A binder for this site on a G5 domain-containing protein from a Candidatus Moranbacteria bacterium has to cover exposed aromatic rings and prolines while accommodating the positive charges beside them. Most of these groups sit on loops.

Target sequence: MTYRIAYHNGKEVNREVLSEEITKEPVNKIIIQGTKVKLGKKHTGLCSWYAYTGTLSAANPWLPKGSYVKVTNKANGKSVIVQINDRGPFVPGRIIDLDKVAFEKIASLGAGVIDVKMEEIIQ

Starting minibinder, 67 residues: MREISREEFERLVDELHEKGYRARLPLEPYIEKDAKGYKFPFVNKDGEYVILYMYEKNGKVRFAISQ

All structures and changes in binding described here come from computation, with no experimental measurement.

In the starting model, the binder's first helix lies against target Trp62, Arg87 and Phe90, and binder Asp14 forms salt bridges with target Lys65 and Arg87. A binder loop and three strands add contacts around the two aromatic residues. Each mutant is made from the best design so far and compared with it, and an edit is carried forward only if the mutant ranks higher.

Changing Leu25 to Phe in the binder loop leaves the ranking about the same. Leucine only grazes target Lys41 and His43, whereas phenylalanine rests against target His43 and Trp62. The added contact brings no evident benefit, and leucine stays.

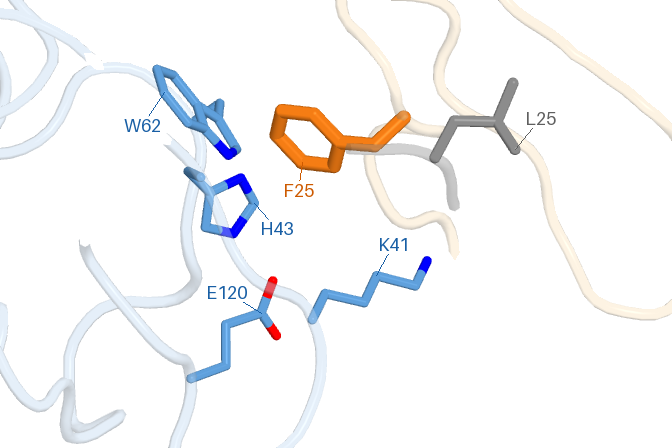
Leu25 to Phe, with the old side chain gray, the new one orange, and target Lys41, His43, Trp62 and Glu120 blue. In every panel, a dashed line is a polar contact in that particular model; the text counts only contacts that most of the models share.

The mutant with Phe40 to Ala, in the first strand, ranks higher and becomes the best design so far. Both side chains touch target Trp62. With alanine, binder Phe9 and Phe42 also reach that ring and binder Leu25 meets target Leu63, although binder Ala23 loses the tryptophan. Removing bulk may let neighboring side chains close around the indole.

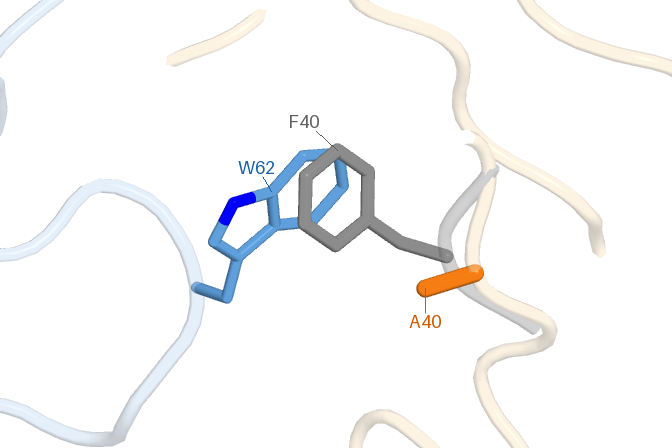
Phe40 to Ala, beside target Trp62.

Phe63 to His, in the third strand, ranks far lower. Histidine still contacts target Phe90, as phenylalanine does, but contacts shift elsewhere: binder Leu25 trades target His43 for Glu120, and binder Leu27 picks up that histidine. A smaller, more polar ring is probably a poorer partner for the target's phenyl group.

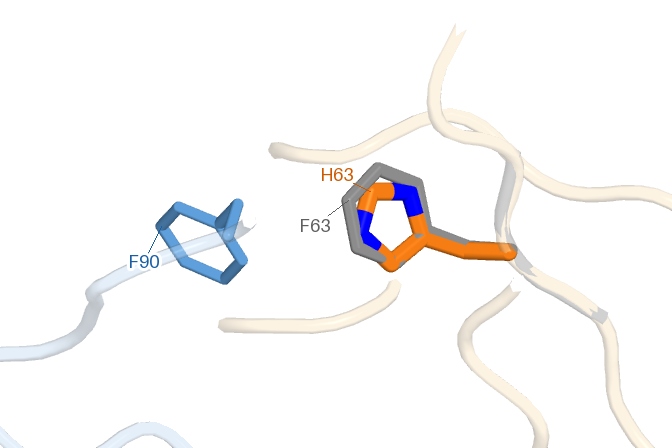
Phe63 to His near target Phe90, with the old binder overlaid on the new pose.

With Met54 to Ile in the second strand, the design ranks lower. Methionine lies against both target Trp62 and Phe90, while isoleucine only brushes target Pro61 and Phe90. Binder Phe9 and Ala40 also lose the tryptophan. The shorter, branched side chain appears unable to span the two rings.

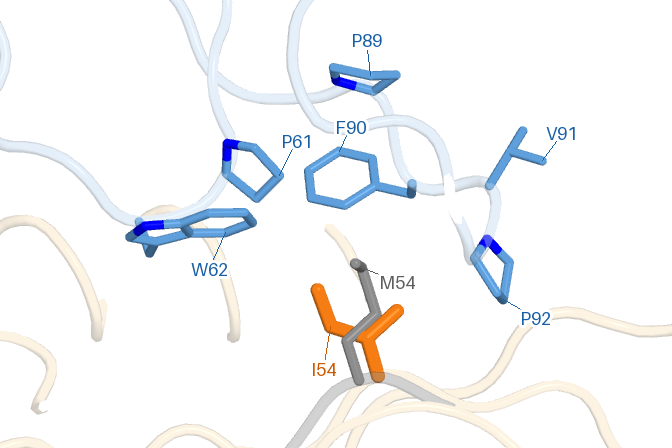
Met54 to Ile, among target Pro61, Trp62, Phe90 and Pro92.

Phe63 to Val also ranks lower. Valine keeps the contact with target Phe90, and binder Met54 gains one with target Pro61. Since both valine and histidine touch the same partner yet fall short, this position seems to need a broad, nonpolar face.

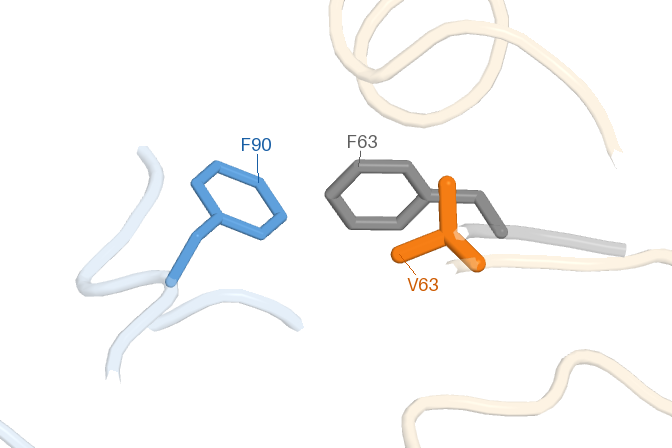
Phe63 to Val, beside target Phe90.

In the first helix, Arg6 to Lys ranks level with the best design so far. Either residue leans on target Phe90, presumably through the hydrocarbon stretch that both possess. Arginine is retained.

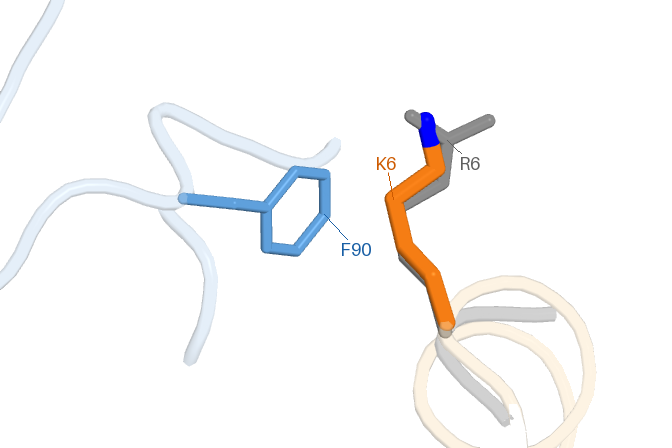
Arg6 to Lys, next to target Phe90.

The Leu25 to Ile mutant ranks lower. Leucine now contacts target His43 and Leu63; isoleucine keeps the former, loses the latter and adds target Lys41 and Trp62. Branching close to the backbone may fit this loop less well, despite the new partners.

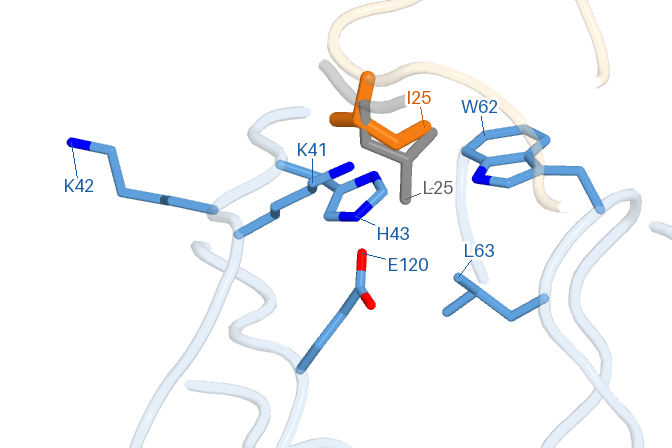
Leu25 to Ile, with target Lys41, His43, Trp62 and Leu63.

Changing Leu25 to Gln likewise lowers the ranking. Glutamine touches target Lys41 and hydrogen-bonds to target His43, but gives up target Leu63. The new bond probably fails to repay the lost nonpolar contact and the cost of drawing an amide out of water.

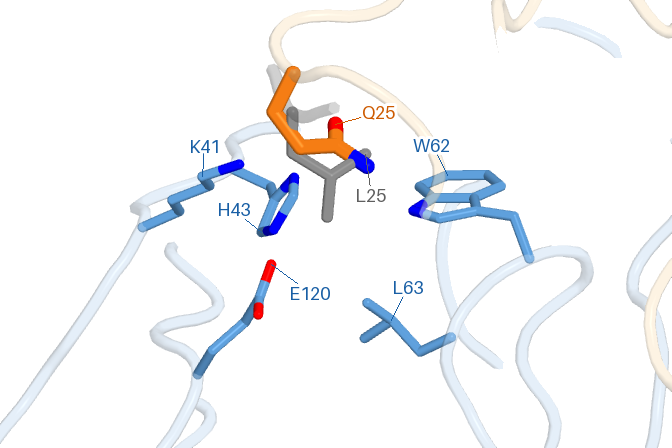
Leu25 to Gln, with target Lys41, His43, Trp62 and Leu63.

Phe42 to Met, in the first strand, ranks lower. Phenylalanine sits against target Trp62, whereas methionine makes no consistent contact with the target. Binder Leu52 now reaches the tryptophan, but apparently cannot replace the pairing of aromatic rings.

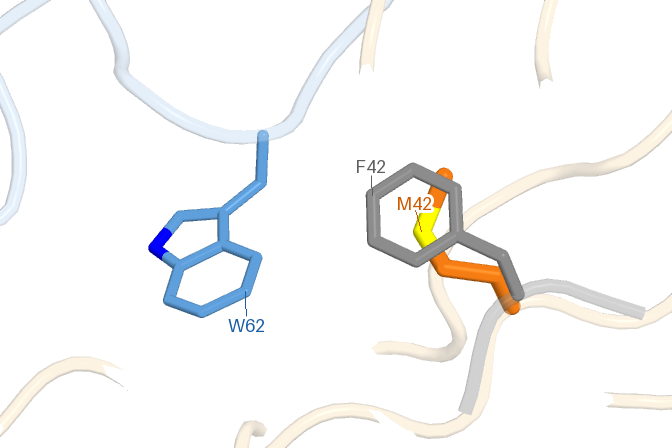
Phe42 to Met, near target Trp62.

The helix edit Val13 to Tyr ranks far lower. Valine nestles against target Arg87, and a much larger ring may not fit there. The mutant cannot be placed reliably on the target, so its contacts cannot confirm this.

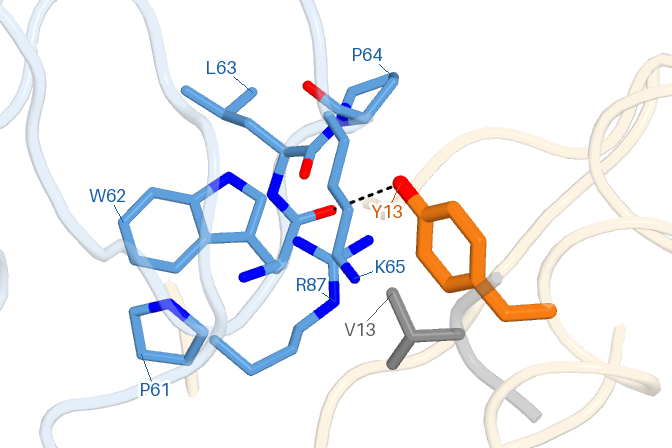
Val13 to Tyr, with target Pro61 through Lys65 and Arg87.

With His17 to Leu, one helical turn along, the design again ranks far lower. Histidine hydrogen-bonds to the backbone of target Trp62 and lies against target Leu63 and Pro64. The mutant's position on the target is uncertain, but a leucine side chain cannot form that bond, which suggests the loss of a polar anchor.

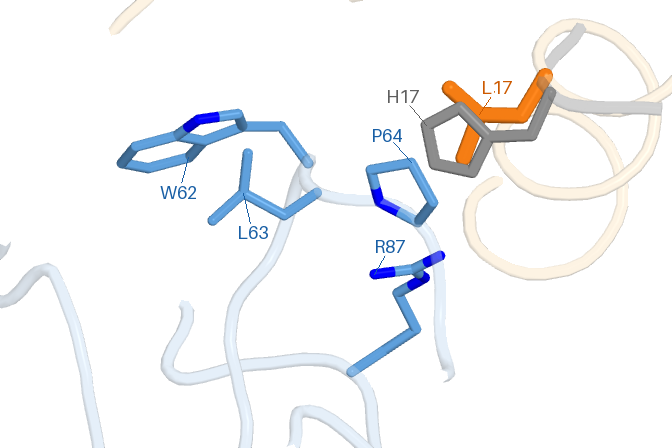
His17 to Leu, with target Trp62, Leu63, Pro64 and Arg87.

Phe42 to Tyr leaves the ranking essentially unchanged and is not kept. Tyrosine preserves the contact with target Trp62 and adds a hydrogen bond to its backbone, while binder Leu25 loses target Leu63. Taken with the methionine result, this suggests that the ring matters and the hydroxyl offers little net gain.

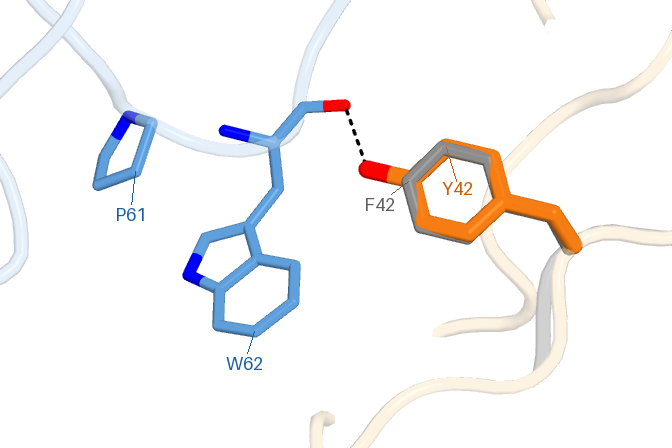
Phe42 to Tyr, beside target Pro61 and Trp62.

A lower ranking follows Glu10 to Gly in the first helix. Glutamate lies along target Arg87 and Phe90, whereas glycine scarcely reaches the arginine, and binder Leu25 parts from target Leu63. Glycine offers little surface and may also destabilize the helix.

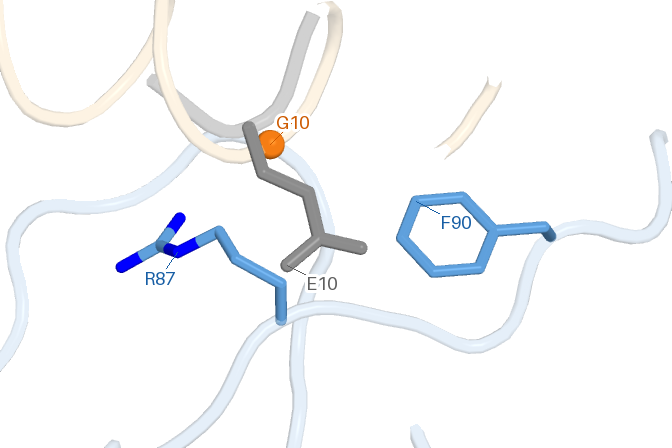
Glu10 to Gly, near target Arg87 and Phe90.

The loop edit Pro26 to Ala ranks far lower. Proline only skims target Lys41 and His43. Alanine settles against that histidine, and the backbones of binder Ala23 and Arg24 hydrogen-bond to the lysine. However, binder Leu25 loses target His43 and Leu63, and binder Phe9 loses target Trp62. Proline's rigidity probably serves to position its neighbors.

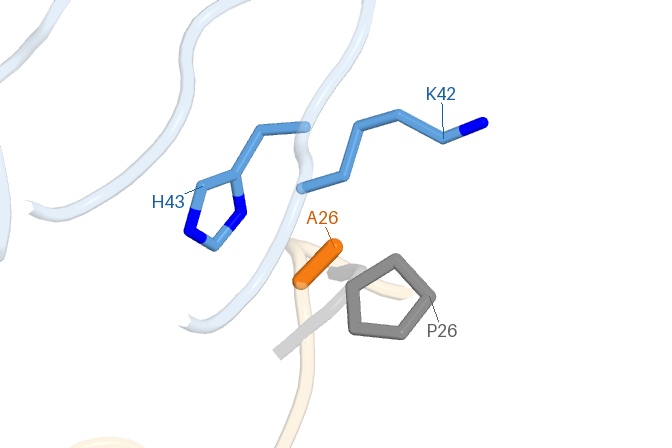
Pro26 to Ala near target Lys42 and His43, with the old binder overlaid on the new pose.

Leu25 to Phe, now made alongside Ala40, ranks higher and is carried forward. Phenylalanine retains leucine's contacts with target His43 and Leu63 and adds target Trp62. The same edit is neutral alongside binder Phe40, so its value appears to depend on position 40, perhaps because alanine lets the loop seat differently around the tryptophan.

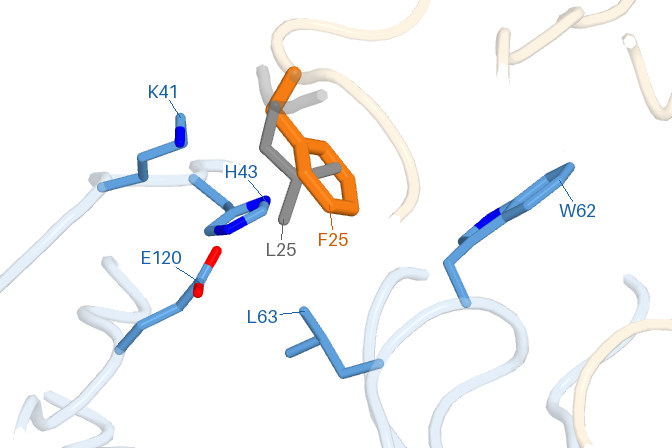
Leu25 to Phe, with target Lys41, His43, Trp62 and Leu63.

The Glu10 to Ala mutant ranks higher, and Ala10 joins Phe25 and Ala40 in the best design so far. Alanine keeps the contact with target Arg87, though both it and binder Val61 are now clear of target Phe90. Meanwhile, binder Val13 gains target Trp62, and binder Met54 gains target Pro61 and Pro92. Unlike glycine, alanine favors a helix, so it may permit a closer fit without loosening the backbone.

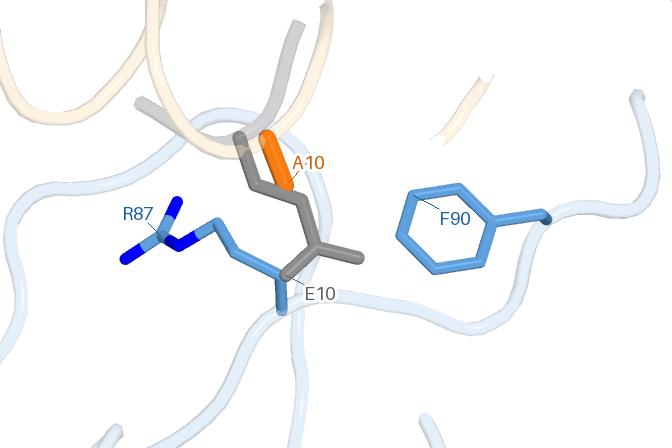
Glu10 to Ala, near target Arg87 and Phe90.

Changing Leu27 to Ile in the loop gives a mutant that ranks lower. Isoleucine maintains the contact with target Trp62 and adds target His43, and binder Tyr38 gains a hydrogen bond to the backbone of target Gly93. Binder Val13 loses the tryptophan, but these mixed changes do not clearly explain the drop.

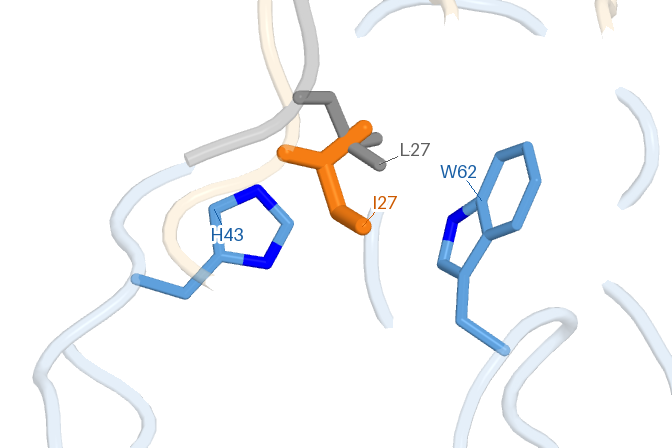
Leu27 to Ile, beside target His43 and Trp62.

Met54 to Asp ranks far lower. Methionine reaches target Pro61, Trp62, Phe90 and Pro92, of which aspartate retains only the tryptophan. Binder Tyr38 and Val61 also lose target Pro92. Like isoleucine, aspartate lacks reach, and it probably pays a further penalty for bringing a charge into a nonpolar patch.

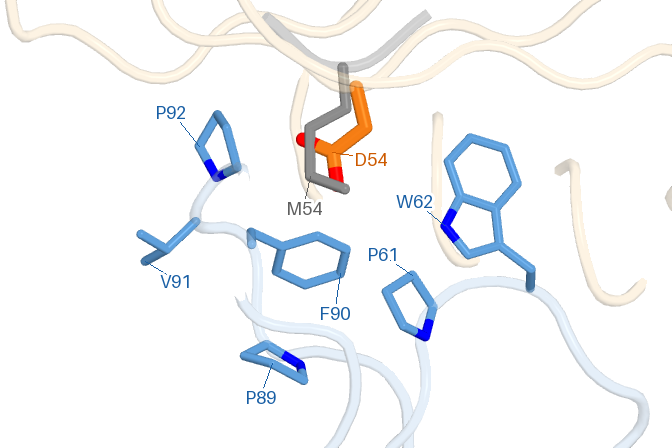
Met54 to Asp, among target Pro61, Trp62, Phe90 and Pro92.

The best design overall combines Glu10 to Ala, Leu25 to Phe and Phe40 to Ala. It ranks far higher than the starting design, and its interface is predicted with confidence.

Final sequence: MREISREEFARLVDELHEKGYRARFPLEPYIEKDAKGYKAPFVNKDGEYVILYMYEKNGKVRFAISQ

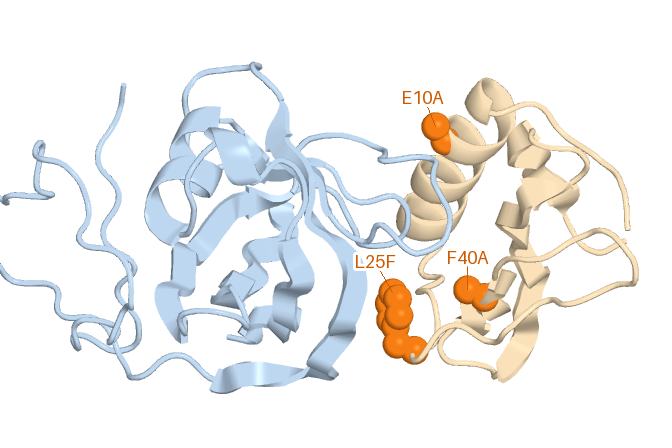
The final complex, with the target pale blue, the binder pale orange and the side chains that differ from the start as orange spheres.

The predictions favor a binder that surrounds target Trp62 and Phe90 with well-fitted nonpolar side chains. Around the tryptophan, the binder does best with a small Ala40, an aromatic ring at position 42, Leu27 and, once Ala40 is present, Phe25. Binder Phe63 supplies a broad face for target Phe90, where position 6 accepts either arginine or lysine. The long, flexible binder Met54 spans both target rings, as does the unedited binder Phe9.

Along the binder helix, the models favor compact Ala10 and Val13 against target Arg87, and His17 for its hydrogen bond to the target backbone. Binder Asp14 pairs with target Lys65 and Arg87, although no mutant tests its importance.

In the binder, the predictions argue against glycine at position 10, a bulky ring at 13, removal of His17 or Pro26, isoleucine at 25, 27 or 54, and polar replacements at 25, 54 or 63. An added contact or hydrogen bond does not by itself imply stronger predicted binding, particularly when neighboring residues lose their fit.